# Side-chain substitutions in a minibinder against a *Fannyhessea vaginae* protein

The binder covered a largely helical surface of a type I restriction enzyme endonuclease domain-containing protein from *Fannyhessea vaginae*. This surface comprised a nonpolar stretch near the N terminus of the target sequence, an adjoining helix and loop, and a more polar helical face further along the chain. All structures and binding outcomes described here were computed, and none was measured in an assay.

Target sequence: MNLMDLMNLANQMSHEEQRYVLEGFTSDEELSLYDMLFRDNLSKADIKKLKEVVVTLLQKIKNKISEFNHWTDKQQTKASIDNLIRDTLWTELPKCCDEDSISMCRQQIYGYVYTRYRAVA

Starting binder, 88 residues: SSAPAREVRQLLIDLLADLEEIEKKLKGKVSDEKVLFVKNLAIHKVKIKSVEIYKSASKKERQEILDNAAPLEKYEPVAEIVRVLKLQ

Co-folded model of the target and the binder:
Amino acid sequence: MNLMDLMNLANQMSHEEQRYVLEGFTSDEELSLYDMLFRDNLSKADIKKLKEVVVTLLQKIKNKISEFNHWTDKQQTKASIDNLIRDTLWTELPKCCDEDSISMCRQQIYGYVYTRYRAVA
Amino acid sequence: SSAPAREVRQLLIDLLADLEEIEKKLKGKVSDEKVLFVKNLAIHKVKIKSVEIYKSASKKERQEILDNAAPLEKYEPVAEIVRVLKLQ
């Protein structure tokens, strides 16, 4: 890997782009989900688990959407995505997250996914 | 070992050498924050490439990638990349 090329790339990146790299994510989508789920009361171990949940959740969502044609056109396919989000959050989030927080995060994540991936074939 | 397993292992070895070179050549010449970010950017690029190879690999080859990387996991950058591969 060329050090000068790496320095040039580093100098060109926006603060937002730098942020997902520093958090250890591979994309801004992962960072966006993380920000919706992050809470100030999380332990270091809980933060590590949260990051893993974010990566797997986004992967699951993309895979499920790829199974459908225009997933936003049918209530049943939209519900499938919404339920995938709920089920993943309920089963995998750190136990310090309460039911009301999970419901709010589900709604935020669904809205983000709807807007970001509505045009994906 | 398979070609994907050898390629990923070499990426990890090269990354460790690159991180030492970044520290050596940039420390004291740019801010500590810039040194840290350039190191994380190097890790990020190897992570992306390793994920690409891993996802294209067969189930047997994926296991060989992980087995060949295991001795290098004592280095935190490698442990982080292996952790990401296991989530795929």

The binder's second helix supplied most of the initial contacts, assisted by the first and fourth. Each variant was built from the current lead, initially the starting binder, and compared with it. Mutations always refer to the binder.

## 1. p.Gln88Pro

The p.Gln88Pro mutation was predicted to compromise affinity. The binder's terminal glutamine had only grazed target Gln59, whereas proline made a backbone hydrogen bond to target Asn63. The contacts did not explain the decline, and glutamine was retained.

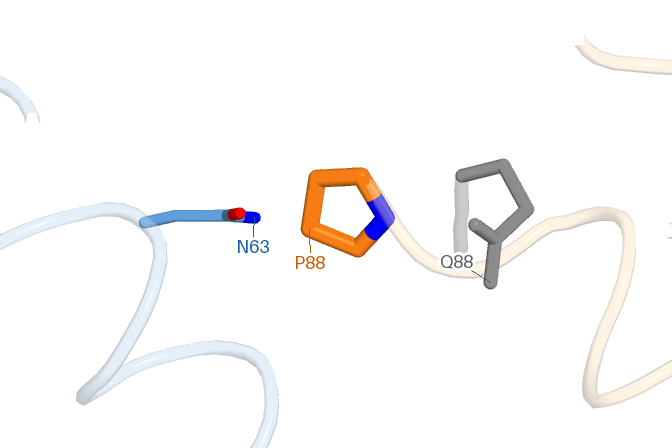
Superposed view of p.Gln88Pro near target Asn63, with the old side chain gray, the new one orange and target residues blue. Here and below, any dashes link polar atoms that lie close in one sampled model; the text follows the consensus of the predictions, so the two can differ.

## 2. p.Ile48Gln + p.Leu87Phe

Given p.Ile48Gln + p.Leu87Phe, the model expected greatly diminished binding. Ile48 in helix 2 had rested against target Thr26, and Leu87 in helix 4 against target Val55 and Thr56. The variant could not be placed reliably on the target. Added polarity at one site or bulk at the other may have been responsible, and both mutations were discarded.

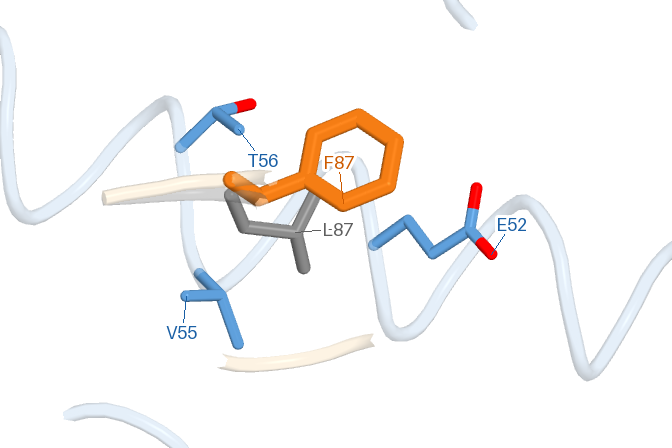
Superposed view of p.Leu87Phe with target Glu52, Val55 and Thr56.

## 3. p.Lys45Met

For p.Lys45Met, predicted affinity improved on the current lead. Lys45 in helix 2 had lain against target Met1 and Leu9. Methionine kept only the Leu9 contact, while binder His44 gained one with target Tyr20. Removing a charge from nonpolar surroundings probably helped, and this variant became the current lead.

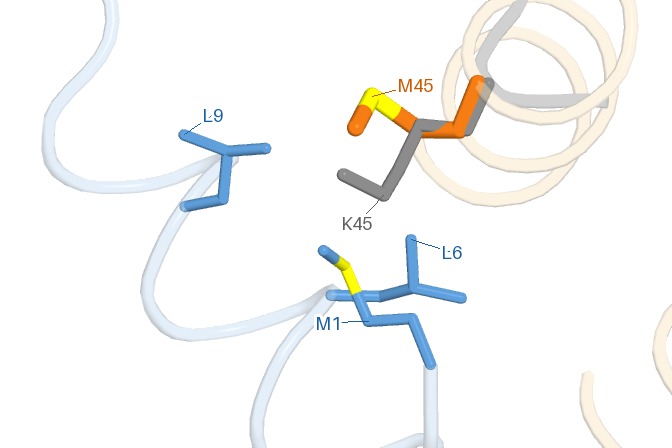
Close-up of p.Lys45Met with target Met1, Leu6 and Leu9.

## 4. p.Phe37Ile + p.Met45Leu

The modeled complex suggested that p.Phe37Ile + p.Met45Leu left binding about the same. Phe37 in helix 2 had spanned target Ala10, Met13, Gln18, Val21 and Leu22, of which isoleucine reached only Leu22. Leu45 touched target Met1 instead of Leu9. New contacts from binder Glu33 and Leu36 to target Leu22, and a hydrogen bond from binder Asn40 to the target Val21 backbone, may have offset the losses. Neither mutation was kept.

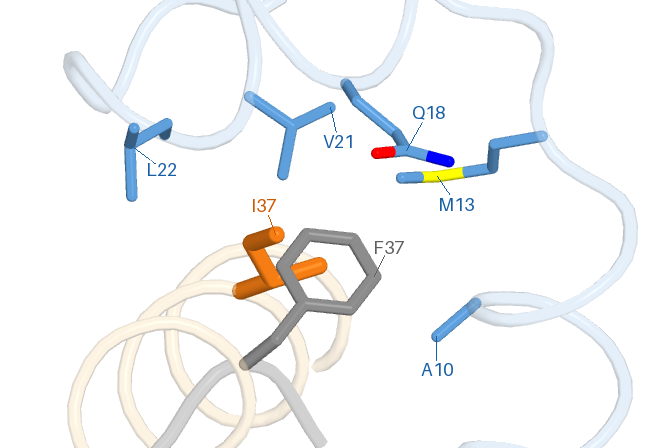
Close-up of p.Phe37Ile with target Ala10, Met13, Gln18, Val21 and Leu22.

## 5. p.Ile22Leu + p.Phe37Ile

The pair p.Ile22Leu + p.Phe37Ile was a neutral change for predicted binding. In helix 1, leucine settled against target Leu3 and Leu6, which Ile22 had scarcely reached. This time Ile37 preserved all of phenylalanine's partners except target Val21, although binder Leu41 lost target Leu6. An aromatic ring thus appeared unnecessary at position 37, but the current lead stood.

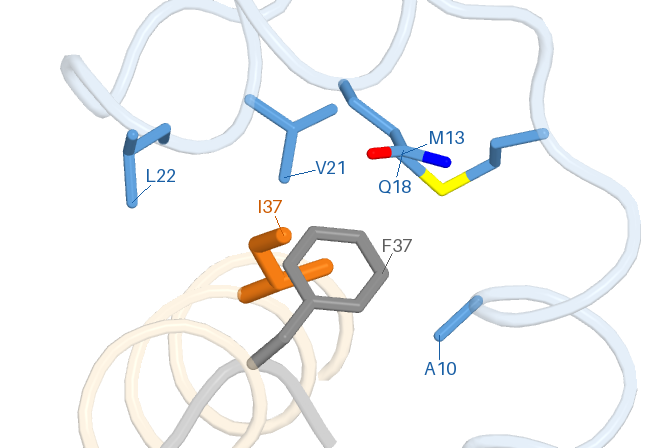
Close-up of p.Phe37Ile beside target Ala10, Met13, Gln18, Val21 and Leu22.

## 6. p.His44Met

The prediction for p.His44Met was a probable improvement. His44 in helix 2 had contacted target Tyr20, Val21 and Thr26 and hydrogen-bonded to the target Phe25 backbone. Methionine retained only Val21 and Thr26. Elsewhere, binder Glu33 and Leu36 reached target Leu22 and binder Asn40 bonded to the target Val21 backbone, while binder Lys34 and Lys47 lost hydrogen bonds. A flexible, nonpolar side chain may have seated the helix better. Met44 was carried forward.

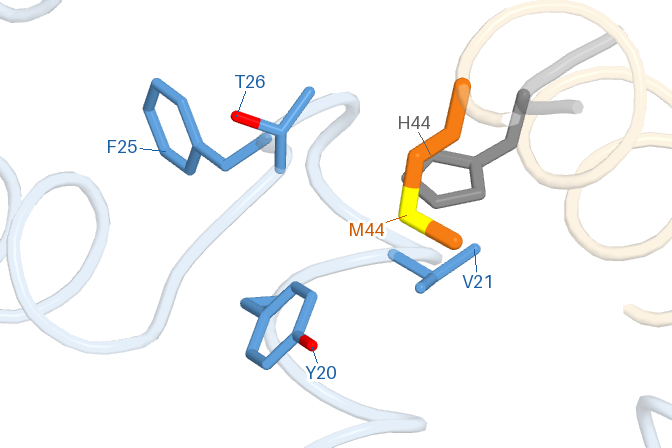
Close-up of p.His44Met with target Tyr20, Val21, Phe25 and Thr26.

## 7. p.Leu36Phe

The p.Leu36Phe mutation reduced predicted affinity. Both side chains lay against target Leu22 from helix 2. Binder Lys34 regained its hydrogen bond to target Asn11, but distant binder Leu87 lost its backbone bond to target Asn63. The larger ring may have shifted the binder's seating, and it was not adopted.

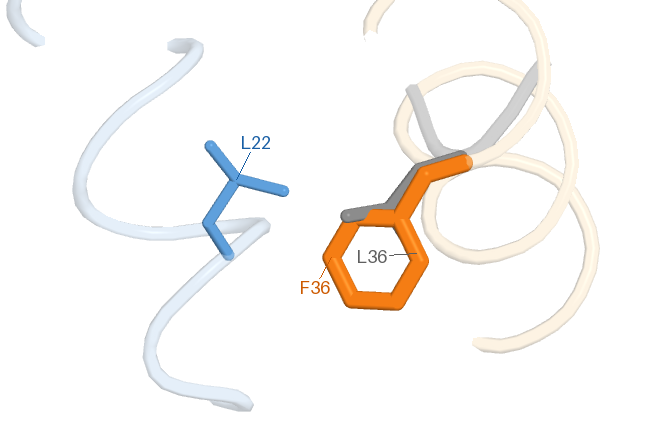
Superposed view of p.Leu36Phe with target Leu22.

## 8. p.Lys25Tyr + p.Met44Arg

With p.Lys25Tyr + p.Met44Arg, weaker binding was expected. In helix 1, tyrosine largely gave up lysine's contact with target Leu3. Arg44 formed hydrogen bonds to target Tyr20 and the Thr26 backbone, but lacked methionine's packing against target Val21. The lost nonpolar contacts may have outweighed the new bonds, though neither mutation could be blamed individually. Both were dropped.

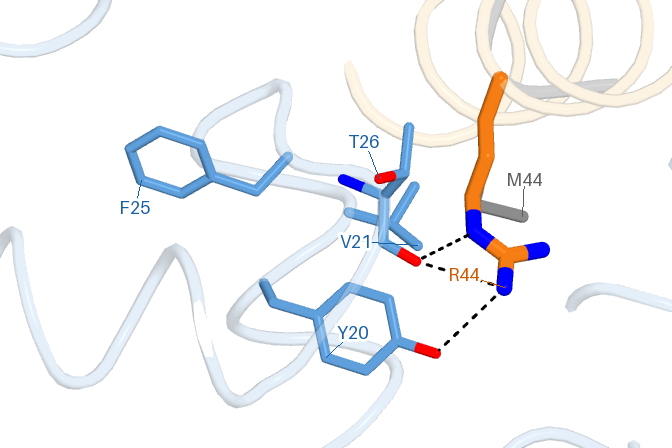
Close-up of p.Met44Arg with target Tyr20, Val21, Phe25 and Thr26.

## 9. p.Leu36Ser

Computed affinity for p.Leu36Ser did not depart appreciably from the current lead. Serine gave up leucine's contact with target Leu22 and found no lasting partner, while binder Ile22 gained target Leu6. Position 36 therefore seemed to contribute little, tolerating a small side chain better than an aromatic one. Leucine remained.

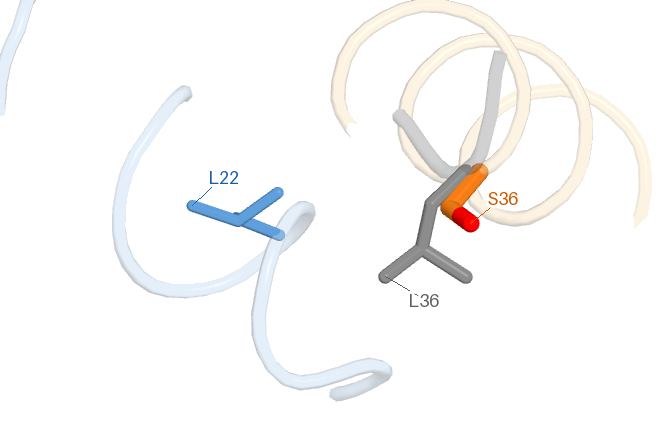
Close-up of p.Leu36Ser with target Leu22.

## 10. p.Asn40Thr

Modeling indicated that p.Asn40Thr loosened binding considerably. Asn40 in helix 2 had hydrogen-bonded to the backbone of target Val21 and Leu22. Threonine still touched Val21 but made neither bond, and binder Glu33, Leu36 and Ala42 lost their contacts. Its short, branched side chain probably could not reach the backbone as the amide had, and hydrogen bonds gained elsewhere did not compensate. Asparagine was kept.

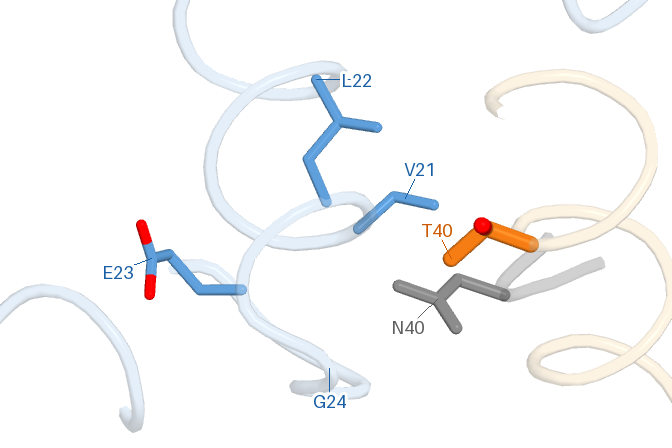
Close-up of p.Asn40Thr with target Val21, Leu22, Glu23 and Gly24.

## 11. p.Asp18Val + p.Glu76Asp

The combination p.Asp18Val + p.Glu76Asp was a severe downgrade in predicted binding. Asp18 in helix 1 had only brushed target Met1, while Glu76 in helix 4 had formed a salt bridge with target Lys48, close to the like-charged target Glu52. No dependable binding arrangement emerged for the variant. Shortening the acid might have broken the bridge, but valine could also have been at fault. Neither was retained.

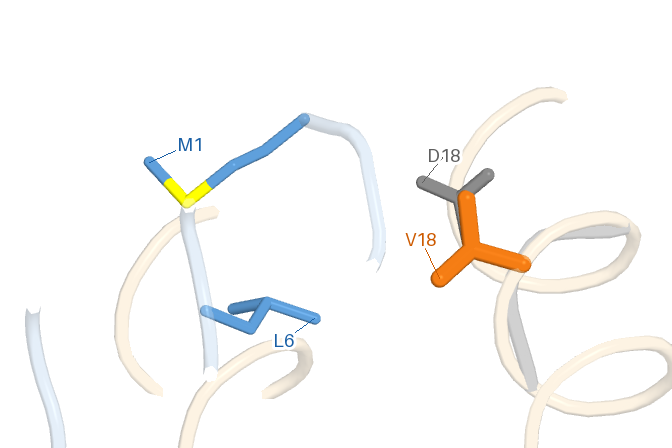
Superposed view of p.Asp18Val with target Met1 and Leu6.

## 12. p.Phe37Leu + p.Asn68Asp

For p.Phe37Leu + p.Asn68Asp, the model indicated a likely gain in binding. Leucine preserved all of phenylalanine's target partners, and position 68 in helix 3 had no persistent target contact before or after. Binder Leu26 gained target Met7, and binder Lys34 recovered its hydrogen bond to target Asn11. Leucine may have fitted the patch more comfortably, but an indirect effect of Asp68 could not be excluded. Both entered the current lead.

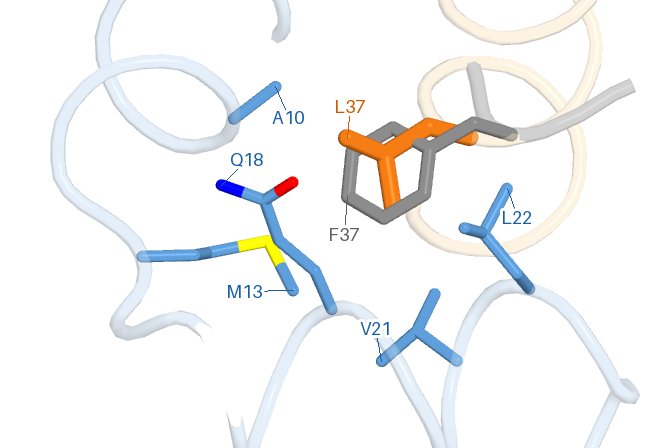
Close-up of p.Phe37Leu with target Ala10, Met13, Gln18, Val21 and Leu22.

## 13. p.Val38Ile + p.Ala79Arg

The p.Val38Ile + p.Ala79Arg mutations were predicted to spare affinity. In helix 2, isoleucine met target Leu6 as valine had, and neither alanine nor arginine at position 79 in helix 4 engaged the target consistently. Binder Glu76 was no longer close to target Glu52, without evident benefit. The current lead was unchanged.

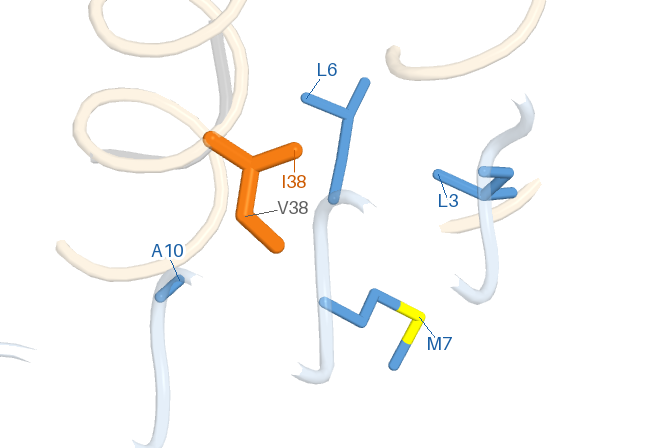
Close-up of p.Val38Ile with target Leu3, Leu6, Met7 and Ala10.

## 14. p.Leu37Asp

Given p.Leu37Asp, the model expected much poorer binding. Leu37 had covered the mostly nonpolar patch around target Ala10, Met13, Val21 and Leu22, and with aspartate no credible complex was obtained. Burying a carboxylate there would probably have cost its hydration without supplying a countercharge. Leucine stayed.

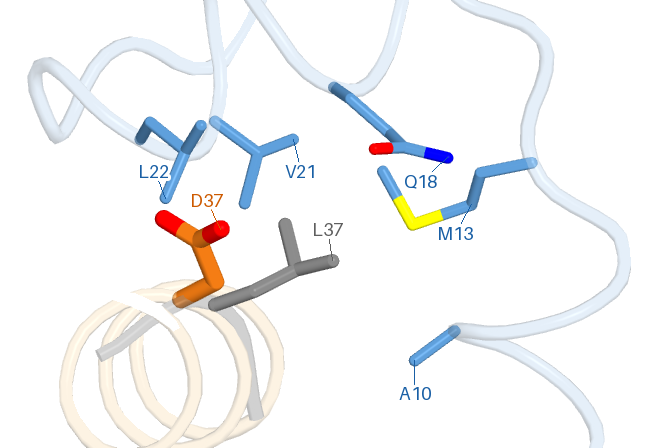
Superposed view of p.Leu37Asp with target Ala10, Met13, Gln18, Val21 and Leu22.

## 15. p.Val38Ile

With p.Val38Ile alone, predicted affinity stayed level with the current lead. Both side chains contacted target Leu6, and the extra carbon found no new partner. This agreed with variant 13, and valine was retained.

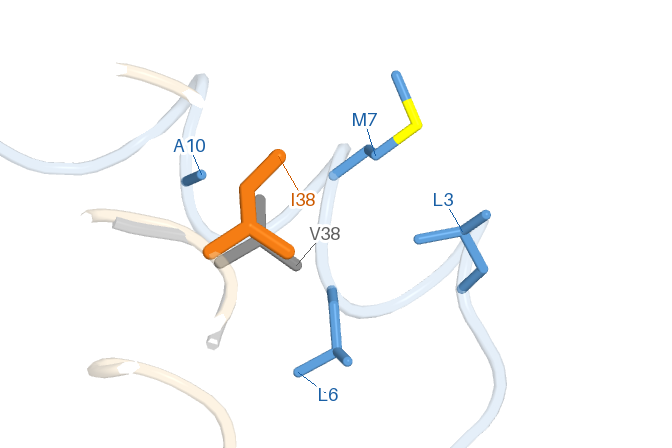
Close-up of p.Val38Ile beside target Leu3, Leu6, Met7 and Ala10.

## 16. p.Met45Ile + p.Ala79Lys

The modeled complex suggested that p.Met45Ile + p.Ala79Lys made little difference to binding. Met45 had by then reached both target Met1 and Leu9, whereas isoleucine touched only Met1. Lys79, like alanine, made no stable target contact. As in variant 4, another nonpolar residue appeared acceptable at position 45. Neither mutation was adopted.

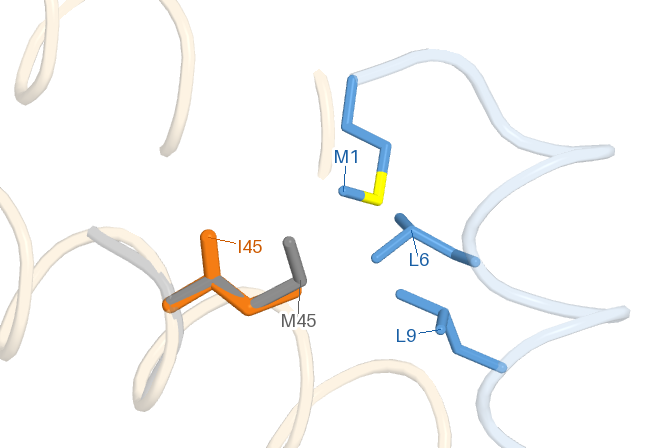
Close-up of p.Met45Ile with target Met1, Leu6 and Leu9.

## The final design and the target's preferences

The best design was variant 12, carrying p.Phe37Leu + p.His44Met + p.Lys45Met + p.Asn68Asp. Its predicted binding was far better than that of the starting binder, and its interface was modeled with confidence.

Final binder: SSAPAREVRQLLIDLLADLEEIEKKLKGKVSDEKVLLVKNLAIMMVKIKSVEIYKSASKKERQEILDDAAPLEKYEPVAEIVRVLKLQ

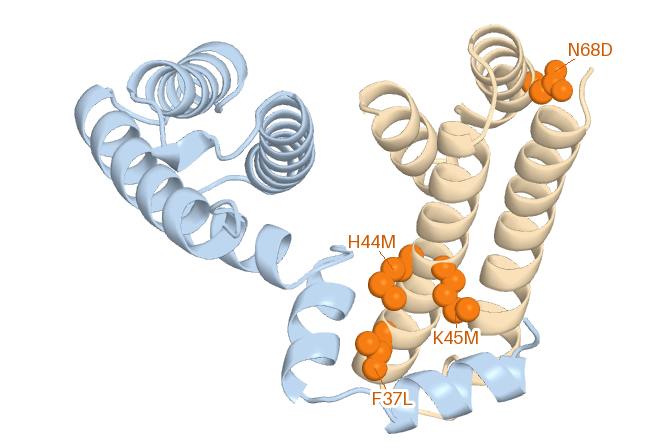
The whole final complex, with the target pale blue, the binder pale orange and side chains that differ from the start as orange spheres.

The predictions favored a nonpolar face on binder helix 2, with leucine at position 37 over the target patch from Ala10 to Leu22, methionine at 44 against target Val21 and Thr26, and methionine or a similar residue at 45 near target Met1 and Leu9. Valine or isoleucine served at 38, beside the untested Leu41. The polar exception was binder Asn40, whose amide bonded to the target backbone. Binder Ile48, Glu76 and Leu87 seemed prudent to preserve, although each was changed only in a pair.

The predictions disfavored aspartate at binder position 37 and threonine at 40 most strongly among single mutations, followed by phenylalanine at 36 and proline at 88. Overall, they favored well-fitted nonpolar side chains around a precisely placed asparagine over added bulk or buried charge.